Biochemist: The target is an RNase H type-1 domain-containing protein from Jeotgalibaca.

Target sequence: MIRLFIDGGSNPKKQCSSIGILLINNGRQTQIGQKLANYVDNHQAEYLALIKSLELLIENELTEQLILCHSDSKMLVDAVNKHYTSNDKYKYLLEKLLSLLQHFSNFHLKWISEKENRGAHELAKQALYSK

Starting minibinder: MQALLRLLRSLIEAVRQGEDLDDIFFIIARAASRNSEEFERQLEEYERSGSRDGRAQLRFLRSPFRLYLEEERRRRRR

This is the structural model for those sequences.
Amino acid sequence: MIRLFIDGGSNPKKQCSSIGILLINNGRQTQIGQKLANYVDNHQAEYLALIKSLELLIENELTEQLILCHSDSKMLVDAVNKHYTSNDKYKYLLEKLLSLLQHFSNFHLKWISEKENRGAHELAKQALYSK
Amino acid sequence: MQALLRLLRSLIEAVRQGEDLDDIFFIIARAASRNSEEFERQLEEYERSGSRDGRAQLRFLRSPFRLYLEEERRRRRR
Repeated sequence: MIRLFIDGGSNPKKQCSSIGILLINNGRQTQIGQKLANYVDNHQAEYLALIKSLELLIENELTEQLILCHSDSKMLVDAVNKHYTSNDKYKYLLEKLLSLLQHFSNFHLKWISEKENRGAHELAKQALYSK
Repeated sequence: MQALLRLLRSLIEAVRQGEDLDDIFFIIARAASRNSEEFERQLEEYERSGSRDGRAQLRFLRSPFRLYLEEERRRRRR
């Protein structure tokens, strides 16, 4: 089973955004903190963190694995599980996510608290304030 | 059909590898809430035709699955 933790970072005052990804596969960890080229809001960053995670899993041929993804964004989790968002700002990102998810056999998305998502949060935070 | 059987095989392997049972039960609960009759039928079919080791692991999972279904039925009666 692959365990995936994602988080987005956003600082409107400094106009910077980031993603954090923690992937655990049979005890082996992959940690990604990435500053985004353009500012996006916190919710957009959360979508982009999941999109990047799915792209990495596809590139590494892990789409047949049992995947349990964790997010502290209720908006993201609700939108993905319902296959719908009423907010036009996020519709394109959701459409891209749902298209990527068609490649996966056993993907599951679970909401967790911010306290439970510290690993991905720190990766996003460190990347947010990187040069 | 094939997707559900693939999930059952993956869950059995996760138990064998010592994965956290709370995570396994979450996945079972999600799968069962969408198609509980089909999920139950696939469990019965796997028990009949699966490997000896796979059947032993599936029997281990069966009690949590039944407990989940009973709890879901109680919630829906409210």

Structural biologist: All structures and binding outcomes here are predictions, with no experiment to support them.

Biochemist: What do p.Glu19Thr and p.Asp23Gln do for the binder?

Structural biologist: Predicted affinity is lower, so the starting design remains the parent sequence. The pair removes negative charges from a loop and helix 2, but neither design has a reliable binding pose to explain the result.

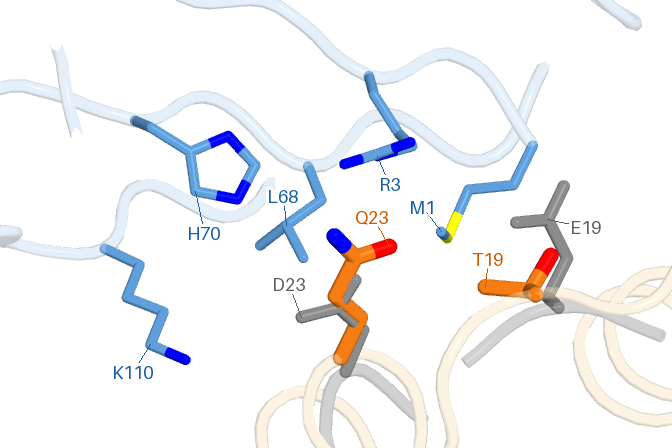
Binder mutations p.Glu19Thr and p.Asp23Gln, with old side chains gray, new ones orange, and target residues including Met1, Arg3 and Lys110 blue. These views use one predicted model apiece and draw its polar contacts as dashes; the description keeps to bonds found in a majority of the models.

Biochemist: How about p.Arg6Leu, in helix 1?

Structural biologist: Predicted affinity is about the same, and Arg6 stays. The binder's placement is uncertain with either the charged or the hydrophobic side chain.

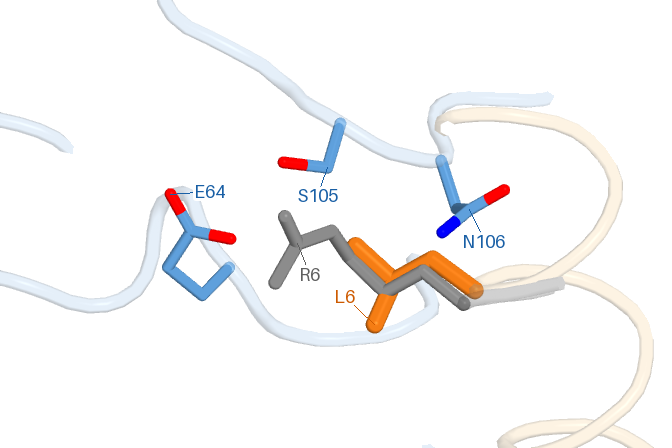
Mutation p.Arg6Leu with target Glu64, Ser105 and Asn106.

Biochemist: And p.Ile27Leu, in helix 2?

Structural biologist: The calculation is essentially indifferent, so Ile27 is kept. Leucine has the same size with different branching, and the pose stays unresolved.

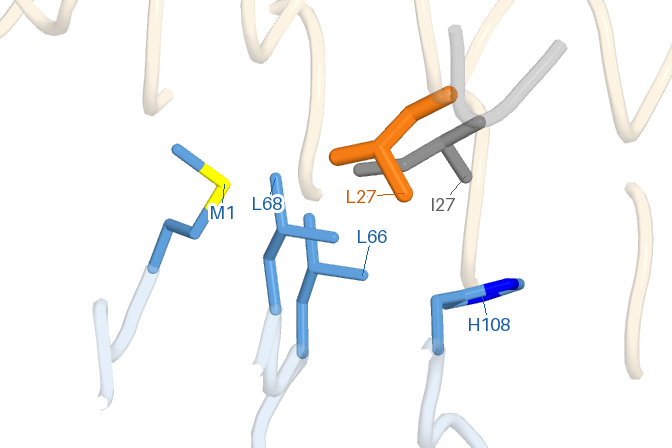
Mutation p.Ile27Leu with target Leu66, Leu68 and His108.

Biochemist: What about p.Leu7Tyr with p.Glu19Tyr?

Structural biologist: That design is disfavored and dropped. It puts aromatic rings in helix 1 and the loop, without producing a trustworthy interface to interpret.

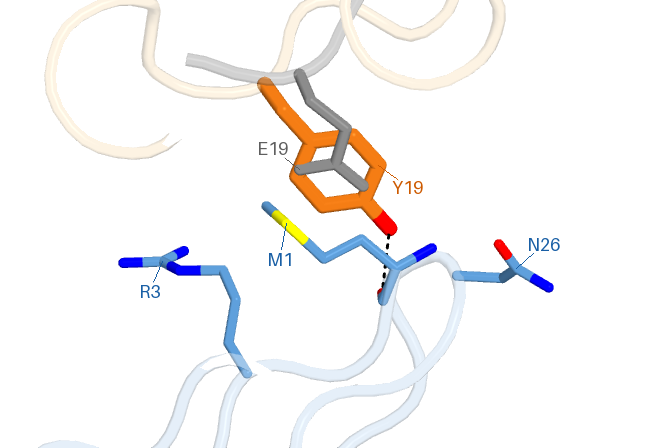
Mutation p.Glu19Tyr with target Met1, Arg3 and Asn26.

Biochemist: And p.Leu7Lys with p.Phe26Leu?

Structural biologist: These are expected to hurt, so the parent sequence stands. Helix 1 gains a charge and helix 2 loses a ring, but with no settled pose I cannot blame either.

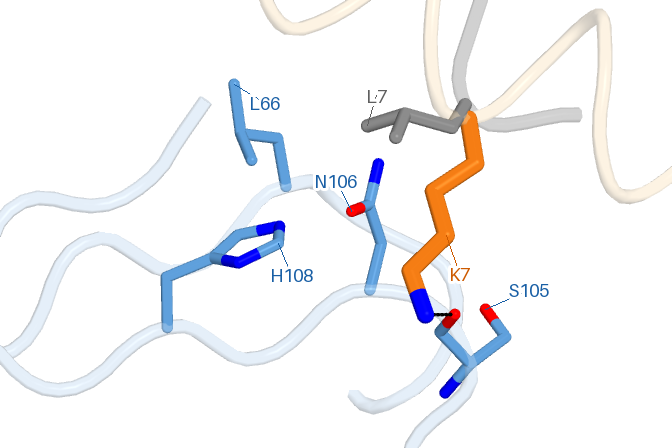
Mutation p.Leu7Lys with target Leu66, Asn106 and His108.

Biochemist: What does p.Asp23Lys do alone?

Structural biologist: It gives a poorer predicted binder, and Asp23 stays. Reversing the charge might cause repulsion from basic target residues, although the docking is too uncertain to show that.

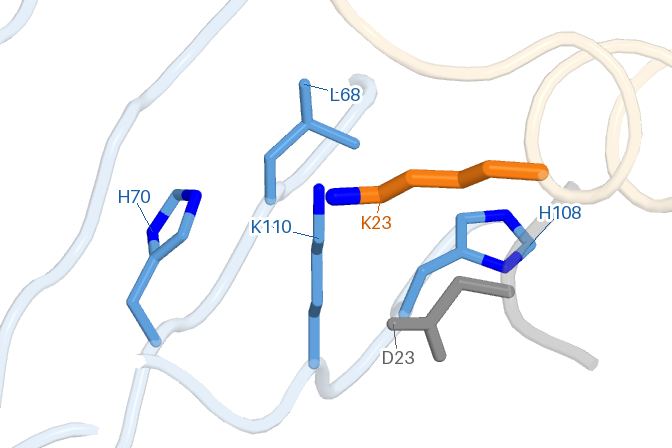
Mutation p.Asp23Lys, with the old binder overlaid on the new pose, and target Leu68, His70 and Lys110.

Biochemist: How does p.Ile27Tyr fare?

Structural biologist: The calculation disfavors it, and it is discarded. Since leucine is tolerated here, tyrosine may be too bulky or polar, but there are no dependable contacts to check.

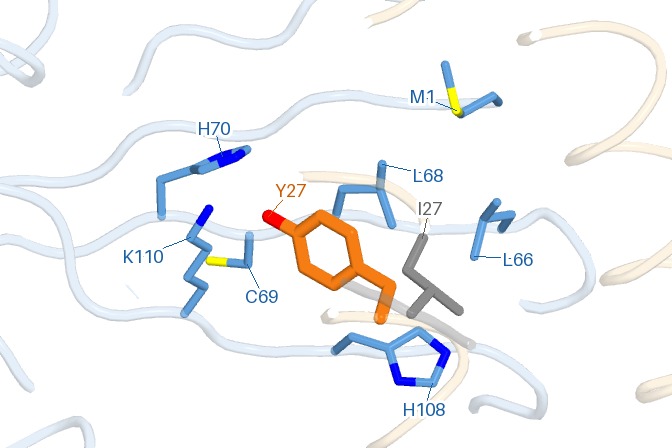
Mutation p.Ile27Tyr with target Leu66, Leu68, His70 and His108.

Biochemist: What about p.Asp20His in the loop, together with p.Ile27Val?

Structural biologist: Predicted affinity hardly moves, and neither is adopted. The pose is still undefined, though the result is compatible with position 27 accepting a smaller aliphatic residue.

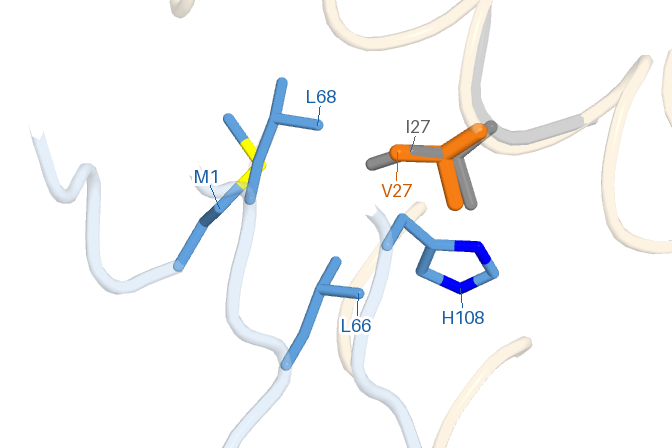
Mutation p.Ile27Val with target Leu66, Leu68 and His108.

Biochemist: And p.Ser10Gln with p.Gln42Ala?

Structural biologist: This design is a better predicted binder and becomes the parent sequence. A credible pose emerges, in which Gln10 on helix 1 hydrogen-bonds to target Asn106 and the backbone of target Glu64, and rests against target Leu66. Its amide plausibly reaches partners that serine cannot. Binder Ala42, in helix 3, makes no consistent target contact, but the two mutations' effects cannot be separated.

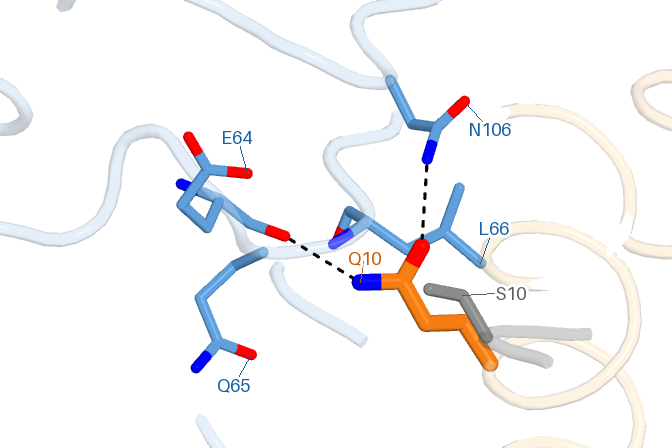
Mutation p.Ser10Gln with target Glu64, Leu66 and Asn106.

Biochemist: What happens with p.Arg30Gln, in helix 2?

Structural biologist: Predicted affinity is higher, and the mutation carries forward. Arg30 only grazes target Asn81 and His108, whereas Gln30 forms a hydrogen bond with that histidine. A shorter, neutral amide seems to suit this spot on the target's strand.

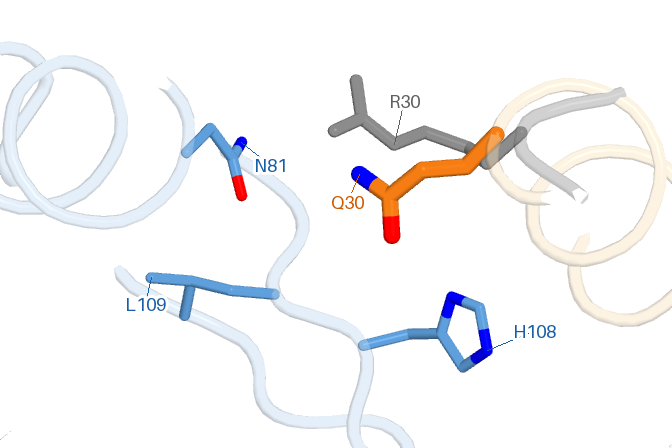
Mutation p.Arg30Gln with target Asn81, His108 and Leu109.

Biochemist: How about p.Leu7Glu with p.Gln10Phe?

Structural biologist: The pair is expected to hurt and is left out. Glu7 keeps leucine's contact with target Asn106 and adds a hydrogen bond to target His108. Phe10 lies against target Gln65 and Leu66, but cannot make glutamine's hydrogen bonds. That loss may outweigh the gain, though neither mutation is assessed alone.

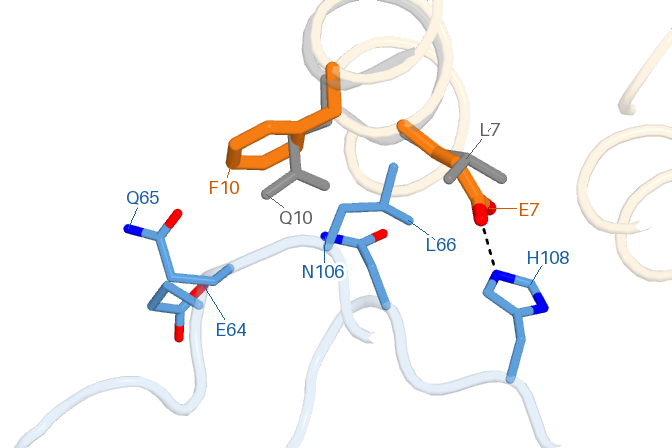
Mutations p.Leu7Glu and p.Gln10Phe with target Glu64, Gln65, Leu66, Asn106 and His108.

Biochemist: And p.Leu7Val with p.Phe26Val?

Structural biologist: Predicted affinity is far lower, so the parent sequence holds. There, Leu7 touches target Asn106, and Phe26 nestles against target Leu68, Leu109 and Lys110. With both valines, the binder no longer docks reliably. Valine probably cannot cover the strand surface that the ring does, although shortening residue 7 may also matter.

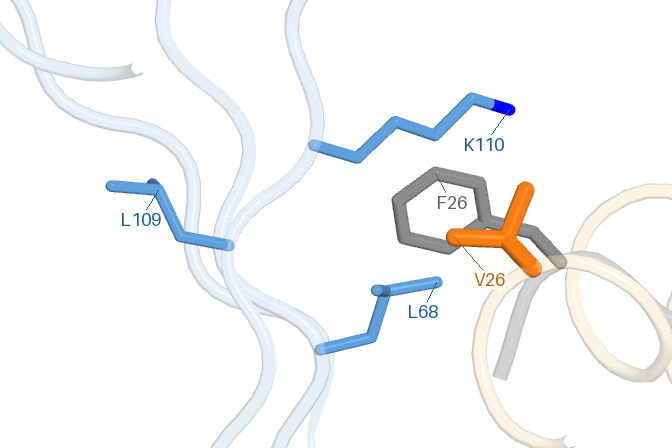
Mutation p.Phe26Val with target Leu68, Leu109 and Lys110.

Biochemist: What do p.Ala3Arg and p.Glu19His do?

Structural biologist: The calculation favors them, and both are kept. In helix 1, Ala3 just brushes target Asn106, while the longer arginine leans on target Ser105. Binder residue 19 contacts target Met1 before and after. Meanwhile, binder Asp23 loses its salt bridge to the target's own Arg3, so the contacts only partly explain the gain.

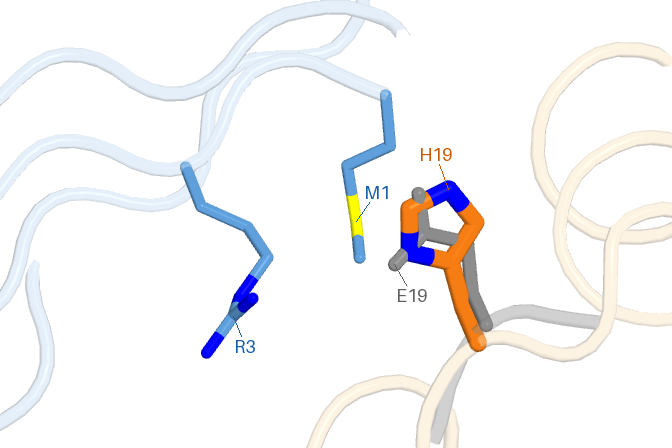
Mutation p.Glu19His with target Met1 and Arg3.

Biochemist: What about p.Arg16Lys with p.Ser36Ala?

Structural biologist: They are expected to make little difference and are not retained. These positions, in helices 1 and 3, have no persistent contact with the target in either design.

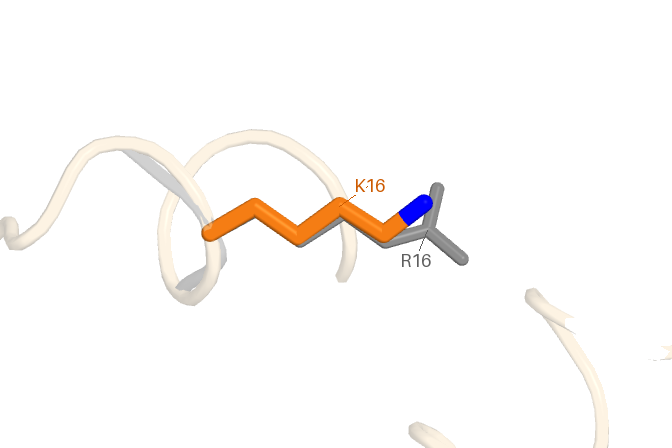
Mutation p.Arg16Lys, with no target residue near enough to draw.

Biochemist: And p.Arg6Ala, p.Ala14Leu and p.Asp23Thr together?

Structural biologist: That is a much poorer predicted binder, and it is set aside. In the parent sequence, Arg6 forms a salt bridge with target Glu64, while Asp23 forms one with target Lys110 and touches target Leu68. Ala14 skims target Met1. The mutations remove both charges and enlarge residue 14, and the pose becomes unreliable. Lost charge pairing is a plausible cause, but so is crowding by leucine.

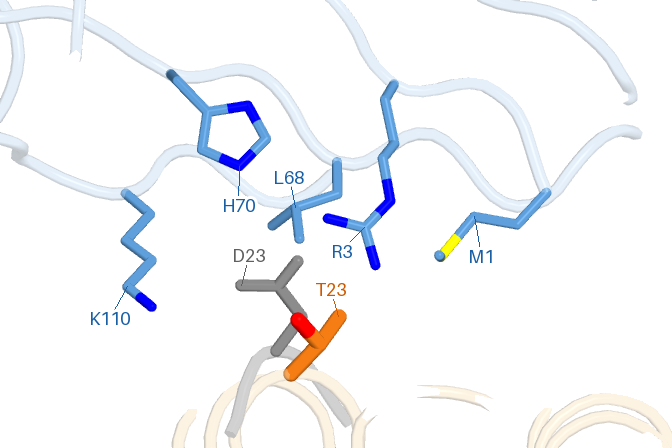
Mutation p.Asp23Thr with target Arg3, Leu68 and Lys110.

Biochemist: How does p.Pro64Ala, in helix 4, turn out?

Structural biologist: It is expected to help and joins the parent sequence. Neither residue steadily touches the target, so contacts do not explain it. Proline lacks the backbone hydrogen-bond donor a helix uses, so alanine may support the binder's own fold.

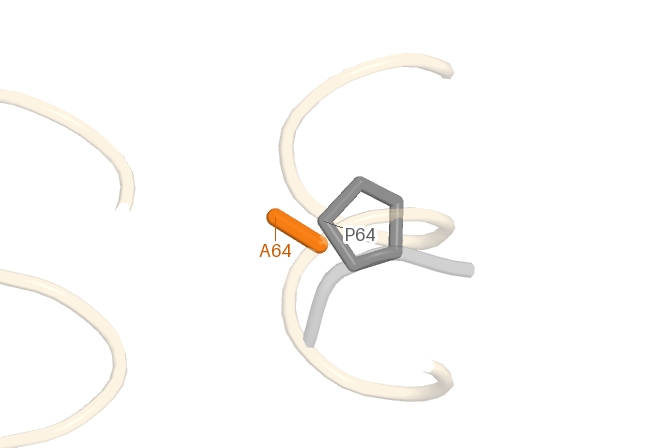
Mutation p.Pro64Ala, with no target residue close enough to show.

Biochemist: What about p.Leu7Asn, p.Ala31Ser and p.Leu61Ile?

Structural biologist: Predicted affinity is higher, and all three are adopted. Leu7 sits against target Leu66 and Asn106; Asn7 keeps the latter contact and hydrogen-bonds to the backbone of target Ser105. Binder residue 31 only grazes target His108 either way, and residue 61, in helix 4, has no lasting target contact.

Elsewhere, binder Gln10 gains contact with target Gln65 and a hydrogen bond to the backbone of target Leu66, while binder Leu11 loses touch with that leucine. Binder Arg34 gains a hydrogen bond to the backbone of target Phe107. These backbone bonds may explain the improvement, but no single mutation can take the credit.

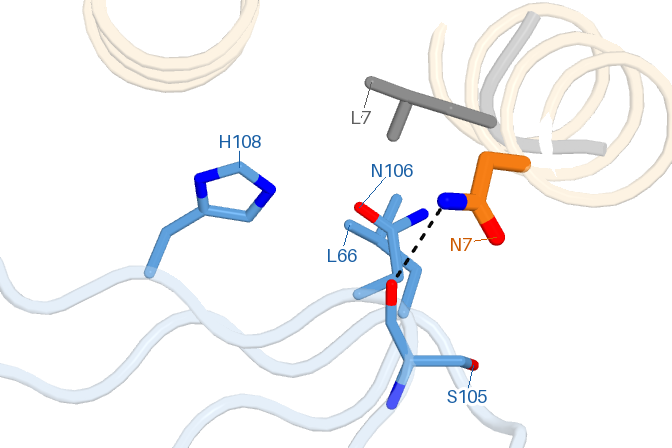
Mutation p.Leu7Asn with target Leu66, Ser105 and Asn106.

Biochemist: Which design is best overall?

Structural biologist: That one, a far better predicted binder than the start, with a confidently modelled interface.

Its sequence is: MQRLLRNLRQLIEAVRQGHDLDDIFFIIAQSASRNSEEFERALEEYERSGSRDGRAQLRFIRSAFRLYLEEERRRRRR

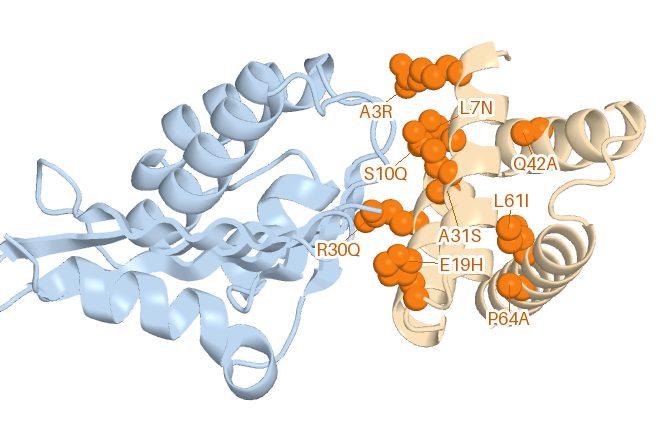
The final complex, with the target pale blue, the binder pale orange, and side chains that differ from the start as orange spheres.

Biochemist: So what does this target want from a binder?

Structural biologist: The predictions favor a hydrophobic patch on helix 2, bordered by polar contacts. Binder Phe26 and Ile27 together cover target Leu66, Leu68 and the strand from His108 to Lys110, suggesting an aromatic ring at 26 and a modest aliphatic residue at 27. Beside them, acidic Asp23 pairs with target Lys110, Gln30 hydrogen-bonds to target Asn81 and His108, and Arg34 reaches the backbone of target Phe107.

On helix 1, the favored design uses amides at 7 and 10 to hydrogen-bond to the target's loop backbones, and basic Arg6 to pair with target Glu64. Binder Arg3 meets target Ser105, while Ala14 and the loop's His19 meet target Met1. Away from these contacts, alanine is preferred to proline at binder position 64.

The predictions argue against lysine at 23, tyrosine at 27 and arginine at 30. More tentatively, because the evidence comes from combined mutations, they also discourage shrinking Phe26, replacing Gln10 with a hydrophobic ring, or removing the charges at 6 and 23 together.